Target, a bacterial periplasmic copper-binding protein NosD beta helix domain-containing protein: MNLLRNSVDNQADGIHLDDVTCPGGSASCVVNGNASHHNFSLPIPCHGITLNGTTGYTLTRNVTFNNGENGFENAGIYLVNGATGNTITNNDSSNNLGFGIAASGIGTSGNNIVNNVALFNTSIPGVYADLGEVSGAGPNTWNDNNTCQTETGTVPPGVCNPGEG
Starting design, an antibody Fv with a heavy chain (HC) and a light chain (LC): VH: QVQLQQWGAGLLKPSETLSLTCAVYGVSISHSLWYWIRQPPGKGLEWIGEILGSGFTDYNPSLKSRVTISVDTSKNQFSLKLSSVTAADTAVYYCAREVKIKKKPYGASYLIWGQGTMVTVSS VL: DIQMTQSPSSLSASVGDRVTITCRASQSIDNVLNWYQQKPGKAPKLLIYAASSLKSGVPSRFSGSGSGTDFTLTISSLQPEDFATYYCQQSLFRPWTFGQGTKLEIK

Predicted starting complex, target first:
Amino acid sequence: MNLLRNSVDNQADGIHLDDVTCPGGSASCVVNGNASHHNFSLPIPCHGITLNGTTGYTLTRNVTFNNGENGFENAGIYLVNGATGNTITNNDSSNNLGFGIAASGIGTSGNNIVNNVALFNTSIPGVYADLGEVSGAGPNTWNDNNTCQTETGTVPPGVCNPGEG
Amino acid sequence: QVQLQQWGAGLLKPSETLSLTCAVYGVSISHSLWYWIRQPPGKGLEWIGEILGSGFTDYNPSLKSRVTISVDTSKNQFSLKLSSVTAADTAVYYCAREVKIKKKPYGASYLIWGQGTMVTVSS
Amino acid sequence: DIQMTQSPSSLSASVGDRVTITCRASQSIDNVLNWYQQKPGKAPKLLIYAASSLKSGVPSRFSGSGSGTDFTLTISSLQPEDFATYYCQQSLFRPWTFGQGTKLEIK
């Protein structure tokens, strides 16, 4: 099932995949070229794209920005509740009031998060970051060409490349 | 410095297959999004398609039935094939690399272009 | 798909003139717009990204402005080497789309 070139804004929760498993391969299970931005929902967290228990999806060429409100665990791209075997690559997740890209919760593991840009995120430094692996998530793969300033939780130190200038 | 150098046959007959190659220098092909774009003489720019270094492709719907873009990571090259050409396919063909802007403002990208290859399809 | 409409399609101007080229998007693209210059026989070259940011090495006589749907490229004092075709391009929504181009001729 493919989500191609959608624009989502001003929603209580952006693009949301719940408990979907890609049958037999990733080539037909893509979230590609979407824009999800300016989404917020008080008094709960709000995300640009959520992978909730999702397996075997590829997220690529998505832009997630300006999502969430201060104080909440918002993310541009959020993997949760045992999301596994997903590839998050070549996305731009920036200016979110929380995480840029985060994996959260026990069982949220075996995901490949590489070649992304996540800049200018967070509303609480040290708690949220451009990249986050929190609440018992992991292991996931982070250490290949991500452009970011900050990481938190169990994201390996030094995975962020600060960018070209 | 990242550089793109392209080559391929410039003169084709109708019904032949256009085949172009773009070599990438200065960066691994695995780390970017790669494009083919064409420009008919005296006209504007038209997207043909794009490929990730992992092999995922997305094509212009008007060309999708005739186009194949592929990547060869061992050679750091990507290629274009366009089958069943006609005179309407006469154009300069460019390969290009997406460069993400990694500072303010967020979310923007631009293209770095190869030198171009003129392809003429004879009548 | 986002339609990008440039105006004018062509213009002639003298060295030293101030030239303005406009680009309109069919829906808001925030500031995620690029301007390219293409000289005859050459590939397009980036001038301005993110509507107003000047690419390194581009002369300061070039400037860009706009946000949302309406954008401008301005050359403050036209030089002989500025004759070219200029393209705007949005890079927020996929597929990325180009304006039809503006041909600038020097008198």

Structures and outcomes alike were computed here, not measured; whether any of these designs binds in reality is unknown. Residues are numbered sequentially along each chain as shown.

The site was a patch of strands and connecting loops with mixed chemistry. Arg5 and Arg61 supplied positive charge, Asp92 and Glu164 negative charge, Phe65 and Phe120 aromatic surface, and Asn90, Asn95 and Asn145 polar groups. In the starting model, HC Glu50 formed a salt bridge with the target's Arg61, and HC Asp58 formed one with its Arg5. HC Tyr106 and LC Leu92 both packed on the target's Phe65. The first baseline was this starting design.

## Mutant 1: HC 30 and 52, LC 30

The replacements were S30H and L52T in HC and D30T in LC. HC Ser30, in CDR-H1, had no steady target contact. HC Leu52, in CDR-H2, packed on the target's Asn90, and LC Asp30, in CDR-L1, only grazed Phe65.

The mutant was predicted to weaken binding severely, so the baseline stood. The model gave no trustworthy placement for the new side chains. One possible contributor was HC Thr52, which is smaller than leucine and offers less surface for packing, but the three replacements were not separated.

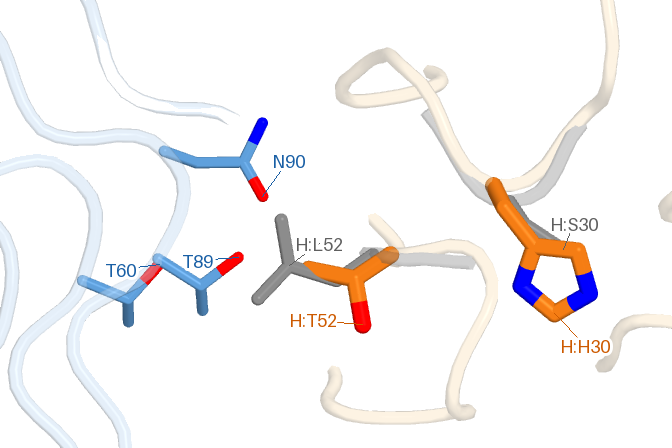
HC L52T and S30H laid onto the baseline's pose near target Thr60, Thr89 and Asn90, with old side chains in gray, new ones in orange and target residues in blue. In every panel, a dashed line is a polar contact in that particular model; some don't hold up in repeat predictions, and the text doesn't count them.

## Mutant 2: HC 33, 56 and 103

Three HC replacements came together: L33F, F56R and K103S. Leu33 in CDR-H1 packed on the target's Arg61, Phe56 in CDR-H2 lay against Val30 and Asn32, and Lys103 in CDR-H3 made slight contact with Phe120.

This mutant ranked far lower than the baseline, which was kept. Its interface could not be placed reliably, so no new contacts can be described. Arg56 may have added unwelcome positive charge close to the target's Arg61, though the other two replacements could also have contributed.

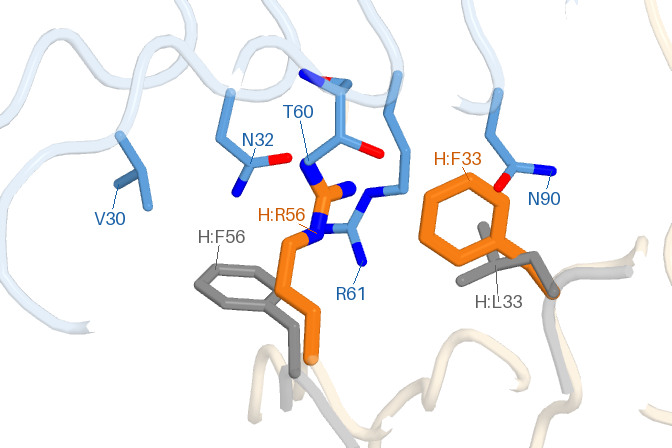
HC F56R and L33F laid onto the baseline's pose, with target Val30, Asn32, Thr60, Arg61 and Asn90.

## Mutant 3: HC 106 and 108, LC 93

Here HC carried Y106V and A108R, and LC carried F93R. HC Tyr106, in CDR-H3, packed on the target's Phe65 and Asn95. HC Ala108 sat at the edge of Asp92, and LC Phe93, in CDR-L3, packed on Ala35.

The complex was predicted to be strongly destabilized, and the baseline did not change. No dependable binding arrangement emerged. Valine lacks tyrosine's aromatic ring, which may have cost contact with Phe65, but the result belongs to all three replacements together.

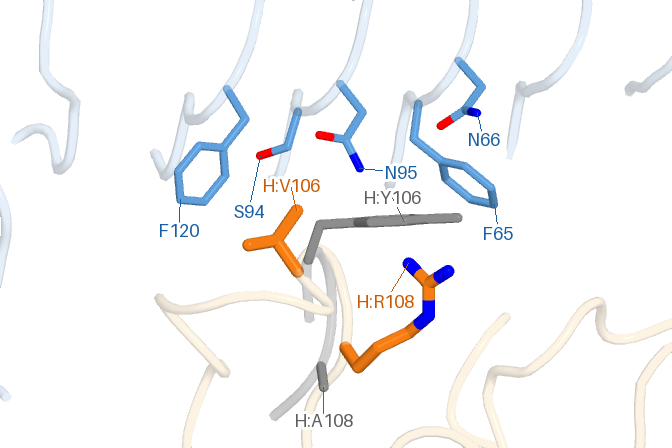
HC Y106V and A108R near target Phe65, Asn66, Ser94, Asn95 and Phe120.

## Mutant 4: LC 92

The single replacement was L92V in LC. Leu92, in CDR-L3, packed on the target's Phe65.

Small as the change was, the mutant ranked far lower, and the baseline stayed in place. With nothing else altered, the predicted loss can be assigned to this position. Valine is one carbon shorter than leucine and probably filled the space beside Phe65 less well, although the modelled pose was too uncertain to show this directly.

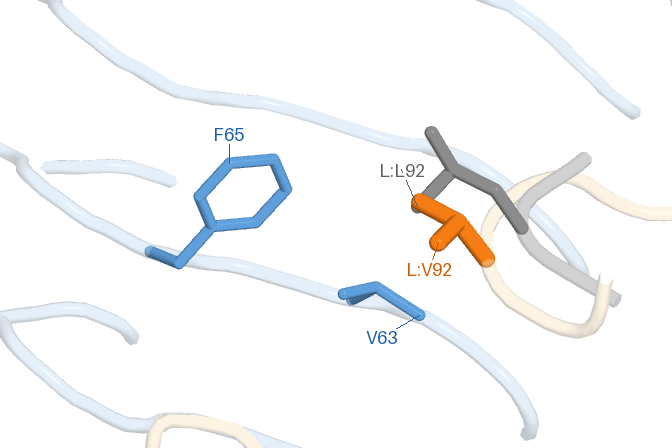
LC L92V near target Val63 and Phe65.

## Mutant 5: HC 100, 102 and 106

CDR-H3 received K100F, K102H and Y106N. Lys100 made marginal contact with the target's Asp92 and Val117. Lys102 packed on Val117, Thr147, Gly163 and Glu164 and hydrogen-bonded to Thr147. Tyr106 packed on Phe65 and Asn95.

Binding was predicted to weaken greatly, leaving the baseline as it was. The contacts of the new residues could not be resolved with confidence. Asparagine is smaller than tyrosine and has no ring to lay against Phe65, a plausible but unisolated part of the loss.

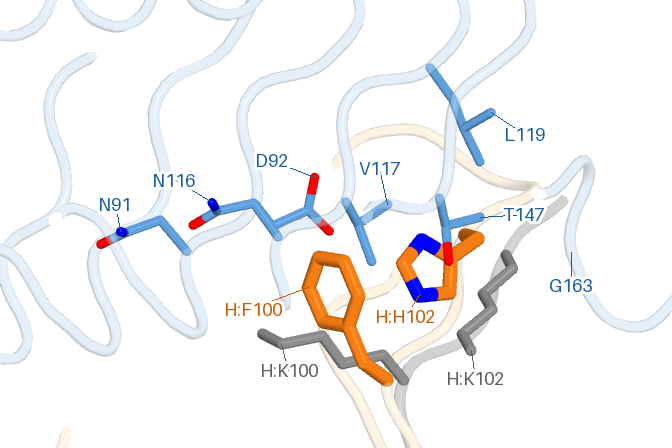
HC K102H and K100F laid onto the baseline's pose, with target Asn91, Asp92, Asn116, Val117, Leu119, Thr147 and Gly163.

## Mutant 6: HC 31, 106 and 107

The HC replacements were H31Y, Y106M and G107K. His31, in CDR-H1, packed on the target's Asn145. Tyr106 covered Phe65 and Asn95, while the backbone of Gly107 hydrogen-bonded to Asp92.

It ranked far below the baseline, which was retained. Again the model settled on no reliable interface. Methionine is greasy but not aromatic, so the missing ring at 106 may have mattered; the effects of Tyr31 and Lys107 remain entangled with it.

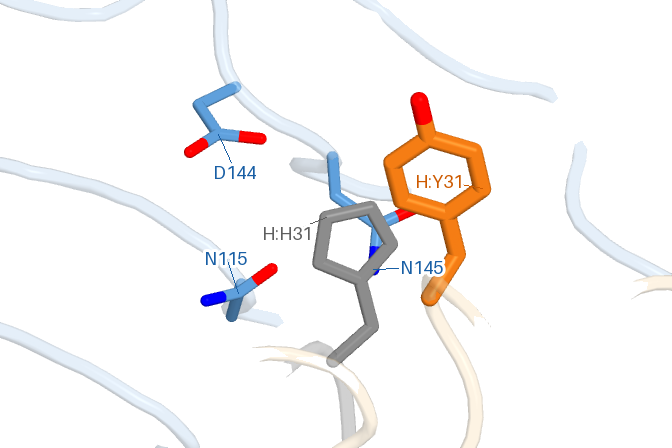
HC H31Y near target Asn115, Asp144 and Asn145.

## Mutant 7: HC 56 and 101, LC 30

This mutant combined F56N and I101P in HC with D30E in LC. HC Phe56 packed on the target's Val30 and Asn32, HC Ile101 in CDR-H3 had no lasting contact, and LC Asp30 only skimmed Phe65.

It was predicted to strengthen binding by a large margin, and all three replacements entered the new baseline. HC Asn56 hydrogen-bonded to the target's Arg61 through both its backbone and its side chain. LC Glu30 packed on Phe65, and HC Pro101 lightly met Glu164. Nearby, HC Val99 packed on Glu164, while the backbones of HC Lys100 and Lys102 hydrogen-bonded to that residue's backbone. Asparagine's polar side chain probably suited Arg61 better than phenylalanine's, but the gain cannot be divided among the three.

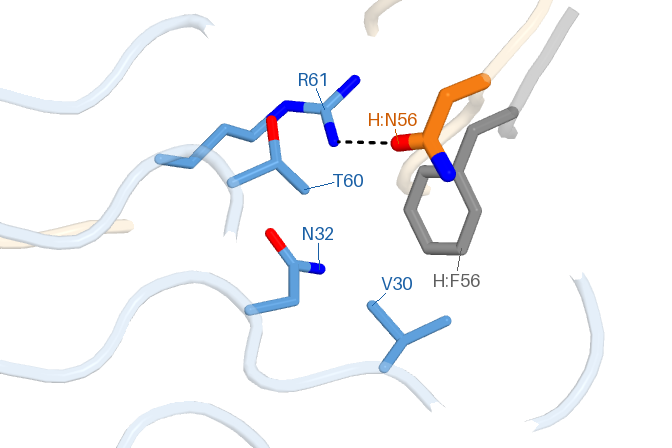
HC F56N near target Val30, Asn32, Thr60 and Arg61.

## Mutant 8: HC 31, 58 and 98

HC next took H31Y, D58L and E98R. In the new baseline, His31 packed on the target's Asn145 and also hydrogen-bonded to it through its backbone. Asp58, in CDR-H2, held a salt bridge with Arg5, hydrogen-bonded to Asn32 and packed on Arg61. Glu98 had only a faint contact with Asn90.

The complex was predicted to be far less stable, so none of these replacements was carried forward. No confident contacts could be assigned. Leucine cannot provide the negative charge that Asp58 offered Arg5, which may explain part of the loss.

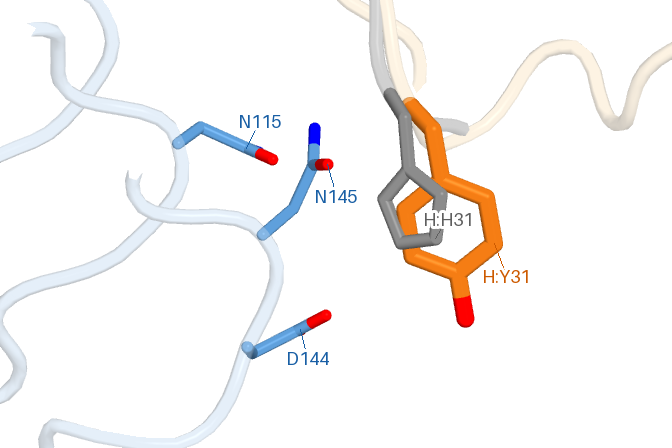
HC H31Y laid onto the baseline's pose, with target Asn115, Asp144 and Asn145.

## Mutant 9: HC 58 and 106, LC 95

The replacements were D58Y and Y106S in HC and P95V in LC. HC Asp58 had the same three partners as before: Arg5, Asn32 and Arg61. HC Tyr106 packed on the target's Phe65 and Asn95 and hydrogen-bonded to Asn95, and LC Pro95 packed on Arg5.

The mutant ranked far lower, and the baseline held. Its binding pose was unreliable. Tyrosine at 58 has no negative charge for Arg5, a likely handicap, but the simultaneous changes at HC 106 and LC 95 prevent a firm assignment.

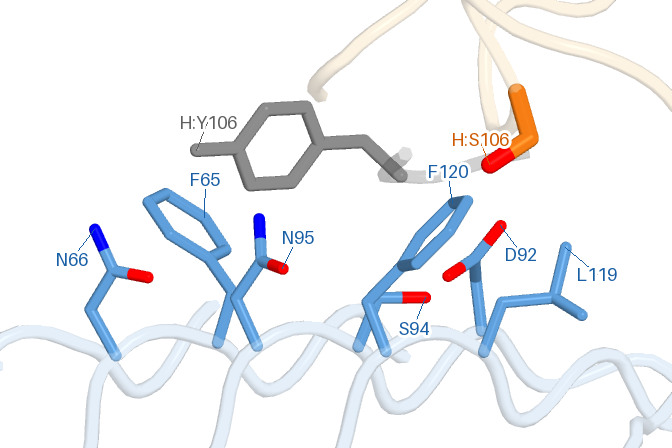
HC Y106S laid onto the baseline's pose, with target Phe65, Asn66, Asp92, Ser94, Asn95, Leu119 and Phe120.

## Mutant 10: LC 92

LC Leu92 was revisited with L92I alone. The leucine still packed on the target's Phe65.

Predicted binding was essentially unchanged, and the baseline kept its leucine. Ile92 also packed on Phe65. Elsewhere, the backbone of HC Tyr106 gained a hydrogen bond to Asp92, while HC Lys102 lost its packing on Gly165. Isoleucine has the same number of carbons as leucine, which probably helped preserve the contact.

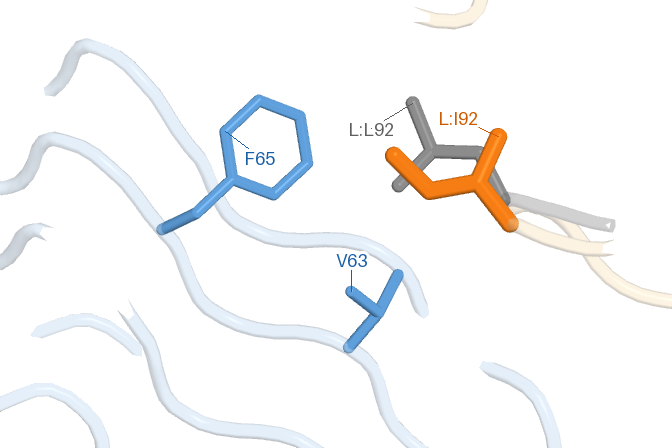
LC L92I near target Val63 and Phe65.

## Mutant 11: LC 95

P95E was the only replacement, placed in LC CDR-L3. Pro95 packed on the target's Arg5.

The prediction was a severe weakening of binding, and proline remained in the baseline. Charge alone would have suggested the reverse, since glutamate should attract arginine. No credible pose was available to explain the result; losing proline's restricted backbone is one possible cause.

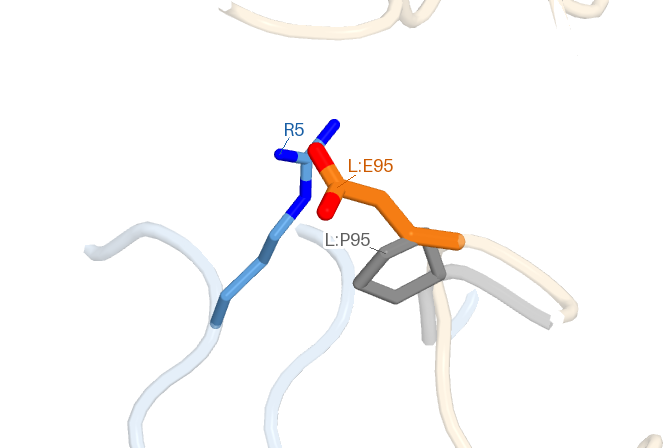
LC P95E laid onto the baseline's pose, with target Arg5.

## Mutant 12: HC 50

HC carried one replacement, E50D, in CDR-H2. Glu50 packed on the target's Arg61 and formed a salt bridge with it.

The mutant ranked plainly higher, so Asp50 joined the baseline. The salt bridge to Arg61 remained, but the packing did not, and HC Tyr106 no longer hydrogen-bonded to Asn95. The contacts therefore do not account for the gain. Aspartate's shorter side chain may simply fit better while keeping the necessary charge.

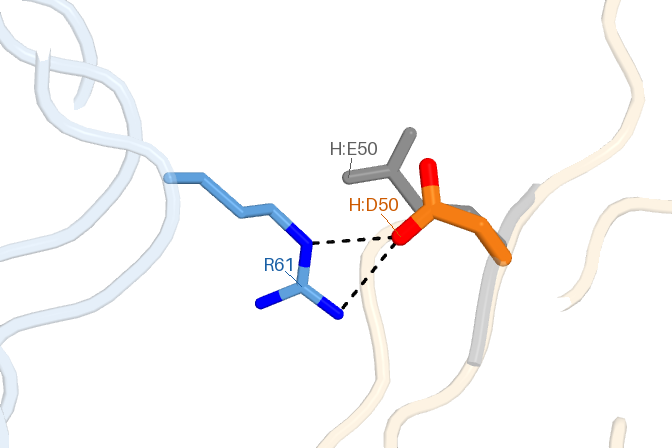
HC E50D near target Arg61.

## Mutant 13: HC 33 and 59, LC 93

L33V and Y59H in HC were joined by F93Y in LC. HC Leu33 packed on the target's Arg61, HC Tyr59 made a weak contact with Arg5, and LC Phe93 packed on Ala35 and Phe65.

The set was predicted to leave binding about the same, and the baseline was not altered. HC Val33 packed on Asn90 instead, and HC His59 still made only weak contact with Arg5. LC Tyr93 stayed on Ala35 and hydrogen-bonded to His37, but no longer packed on Phe65. HC Leu52 gained packing on Arg61 as HC Asp58 lost it. These gains and losses may have balanced.

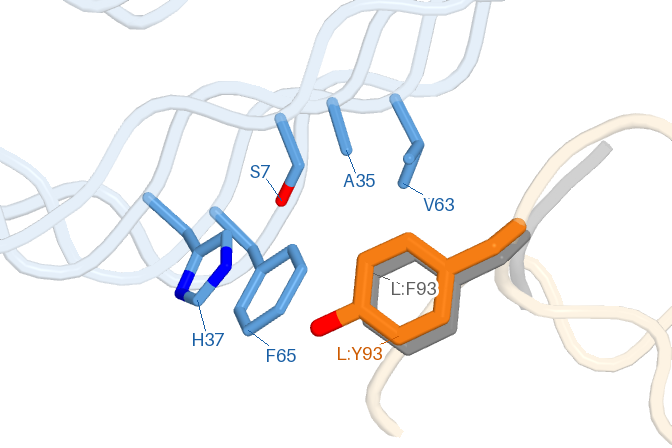
LC F93Y near target Ser7, Ala35, His37, Val63 and Phe65.

## Mutant 14: HC 57

The lone replacement was T57E in HC CDR-H2. Thr57 had a glancing contact with the target's Arg61.

This mutant ranked level with the baseline, which retained threonine. Glu57 touched Arg61 just as lightly. HC Tyr106 regained its hydrogen bond to Asn95, while the backbone of HC His31 lost its bond to Asn145. Opposite charge alone probably added little because no salt bridge formed.

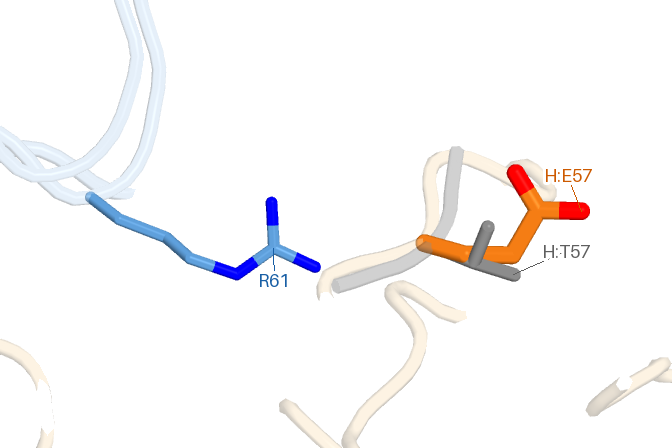
HC T57E near target Arg61.

## Mutant 15: HC 33, 56 and 105

L33Y, N56S and P105K were introduced together in HC. Leu33 packed on the target's Arg61, Asn56 hydrogen-bonded to Arg61 through backbone and side chain, and Pro105 in CDR-H3 packed on Phe120.

The combination was predicted to destabilize the complex heavily, so the baseline survived intact. The new contacts could not be modelled with confidence. Serine is shorter than asparagine and may not have reached Arg61 as well, though Tyr33 or Lys105 could equally have done harm.

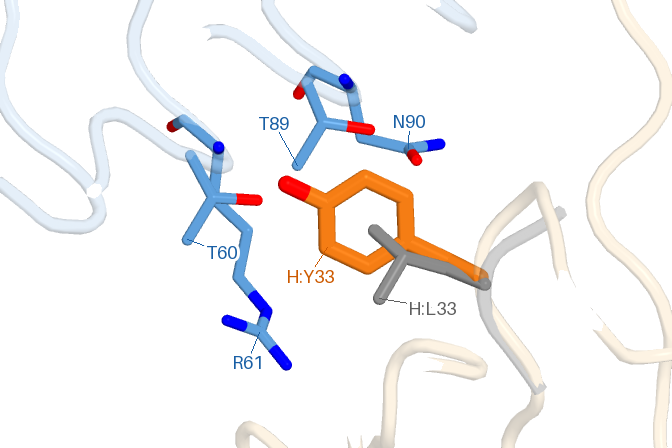
HC L33Y laid onto the baseline's pose, with target Thr60, Arg61, Thr89 and Asn90.

## Mutant 16: HC 57, 102 and 107

T57E returned in HC, now with K102A and G107L. Thr57 lightly touched the target's Arg61, Lys102 packed on Gly163, Glu164 and Gly165, and Gly107 made slight contact with Asp92.

The mutant was predicted to strengthen binding plainly, and all three replacements were adopted. Leu107 packed on Phe65, a sensible match of greasy and aromatic surfaces. Ala102 kept only faint contacts, and Glu57 still barely met Arg61. HC Lys100 gained a salt bridge with Asp92, Lys104 packed on Phe120, and Tyr106 hydrogen-bonded to Asn95. In exchange, contacts from HC His31, Asp58 and Val99 were reduced. T57E had been neutral alone, so the gain probably depended on the other replacements or on the combination.

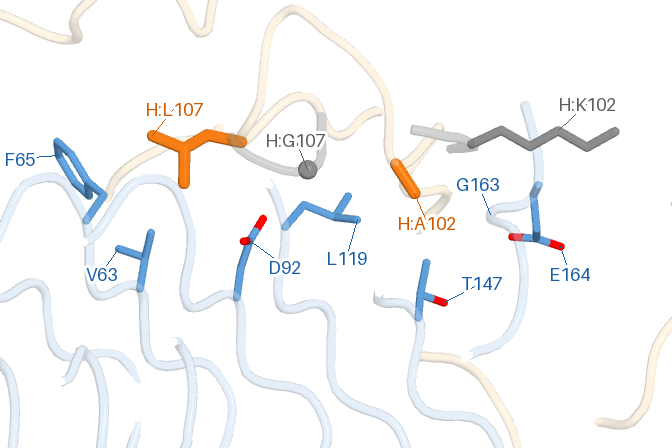
HC K102A and G107L near target Val63, Phe65, Asp92, Leu119, Thr147, Gly163 and Glu164.

## What this target wants from a binder

The last mutant was the overall best, predicted to bind far more strongly than the start. It carried E50D, F56N, T57E, I101P, K102A and G107L in HC and D30E in LC.

Final design, HC and LC: VH: QVQLQQWGAGLLKPSETLSLTCAVYGVSISHSLWYWIRQPPGKGLEWIGDILGSGNEDYNPSLKSRVTISVDTSKNQFSLKLSSVTAADTAVYYCAREVKPAKKPYLASYLIWGQGTMVTVSS VL: DIQMTQSPSSLSASVGDRVTITCRASQSIENVLNWYQQKPGKAPKLLIYAASSLKSGVPSRFSGSGSGTDFTLTISSLQPEDFATYYCQQSLFRPWTFGQGTKLEIK

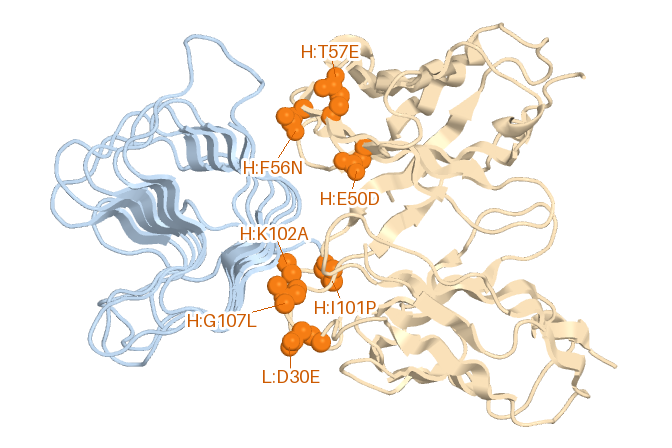
The whole final complex, with the target in pale blue, the binder in pale orange and side chains that differ from the start as orange spheres.

The predictions favor negative charge facing the target's two arginines. HC Asp50 paired with Arg61, and it ranked above glutamate in a direct comparison. HC Asp58 paired with Arg5; both mutants that removed this charge fared badly, though never in isolation. At HC 56, asparagine's hydrogen bonds suited Arg61, while arginine and serine appeared only in poorly ranked combinations.

Around Phe65, the predictions favor well-fitted greasy side chains. LC 92 accepted leucine or isoleucine but not the smaller valine. HC Leu107 accompanied a gain, whereas lysine there accompanied a loss. HC Tyr106 is best kept: valine, asparagine, methionine and serine all came with large predicted losses, always alongside other changes. LC Pro95 also deserves protection, since glutamate alone was enough for a severe predicted loss.

On the acidic side, HC Lys100 paired with Asp92 and HC Arg97 with Glu164 in the final model. HC 102 did not need its lysine once the other final replacements were present. Above all, the predictions advise against trading a snug greasy contact for a smaller or charged one, and against judging a replacement by charge alone.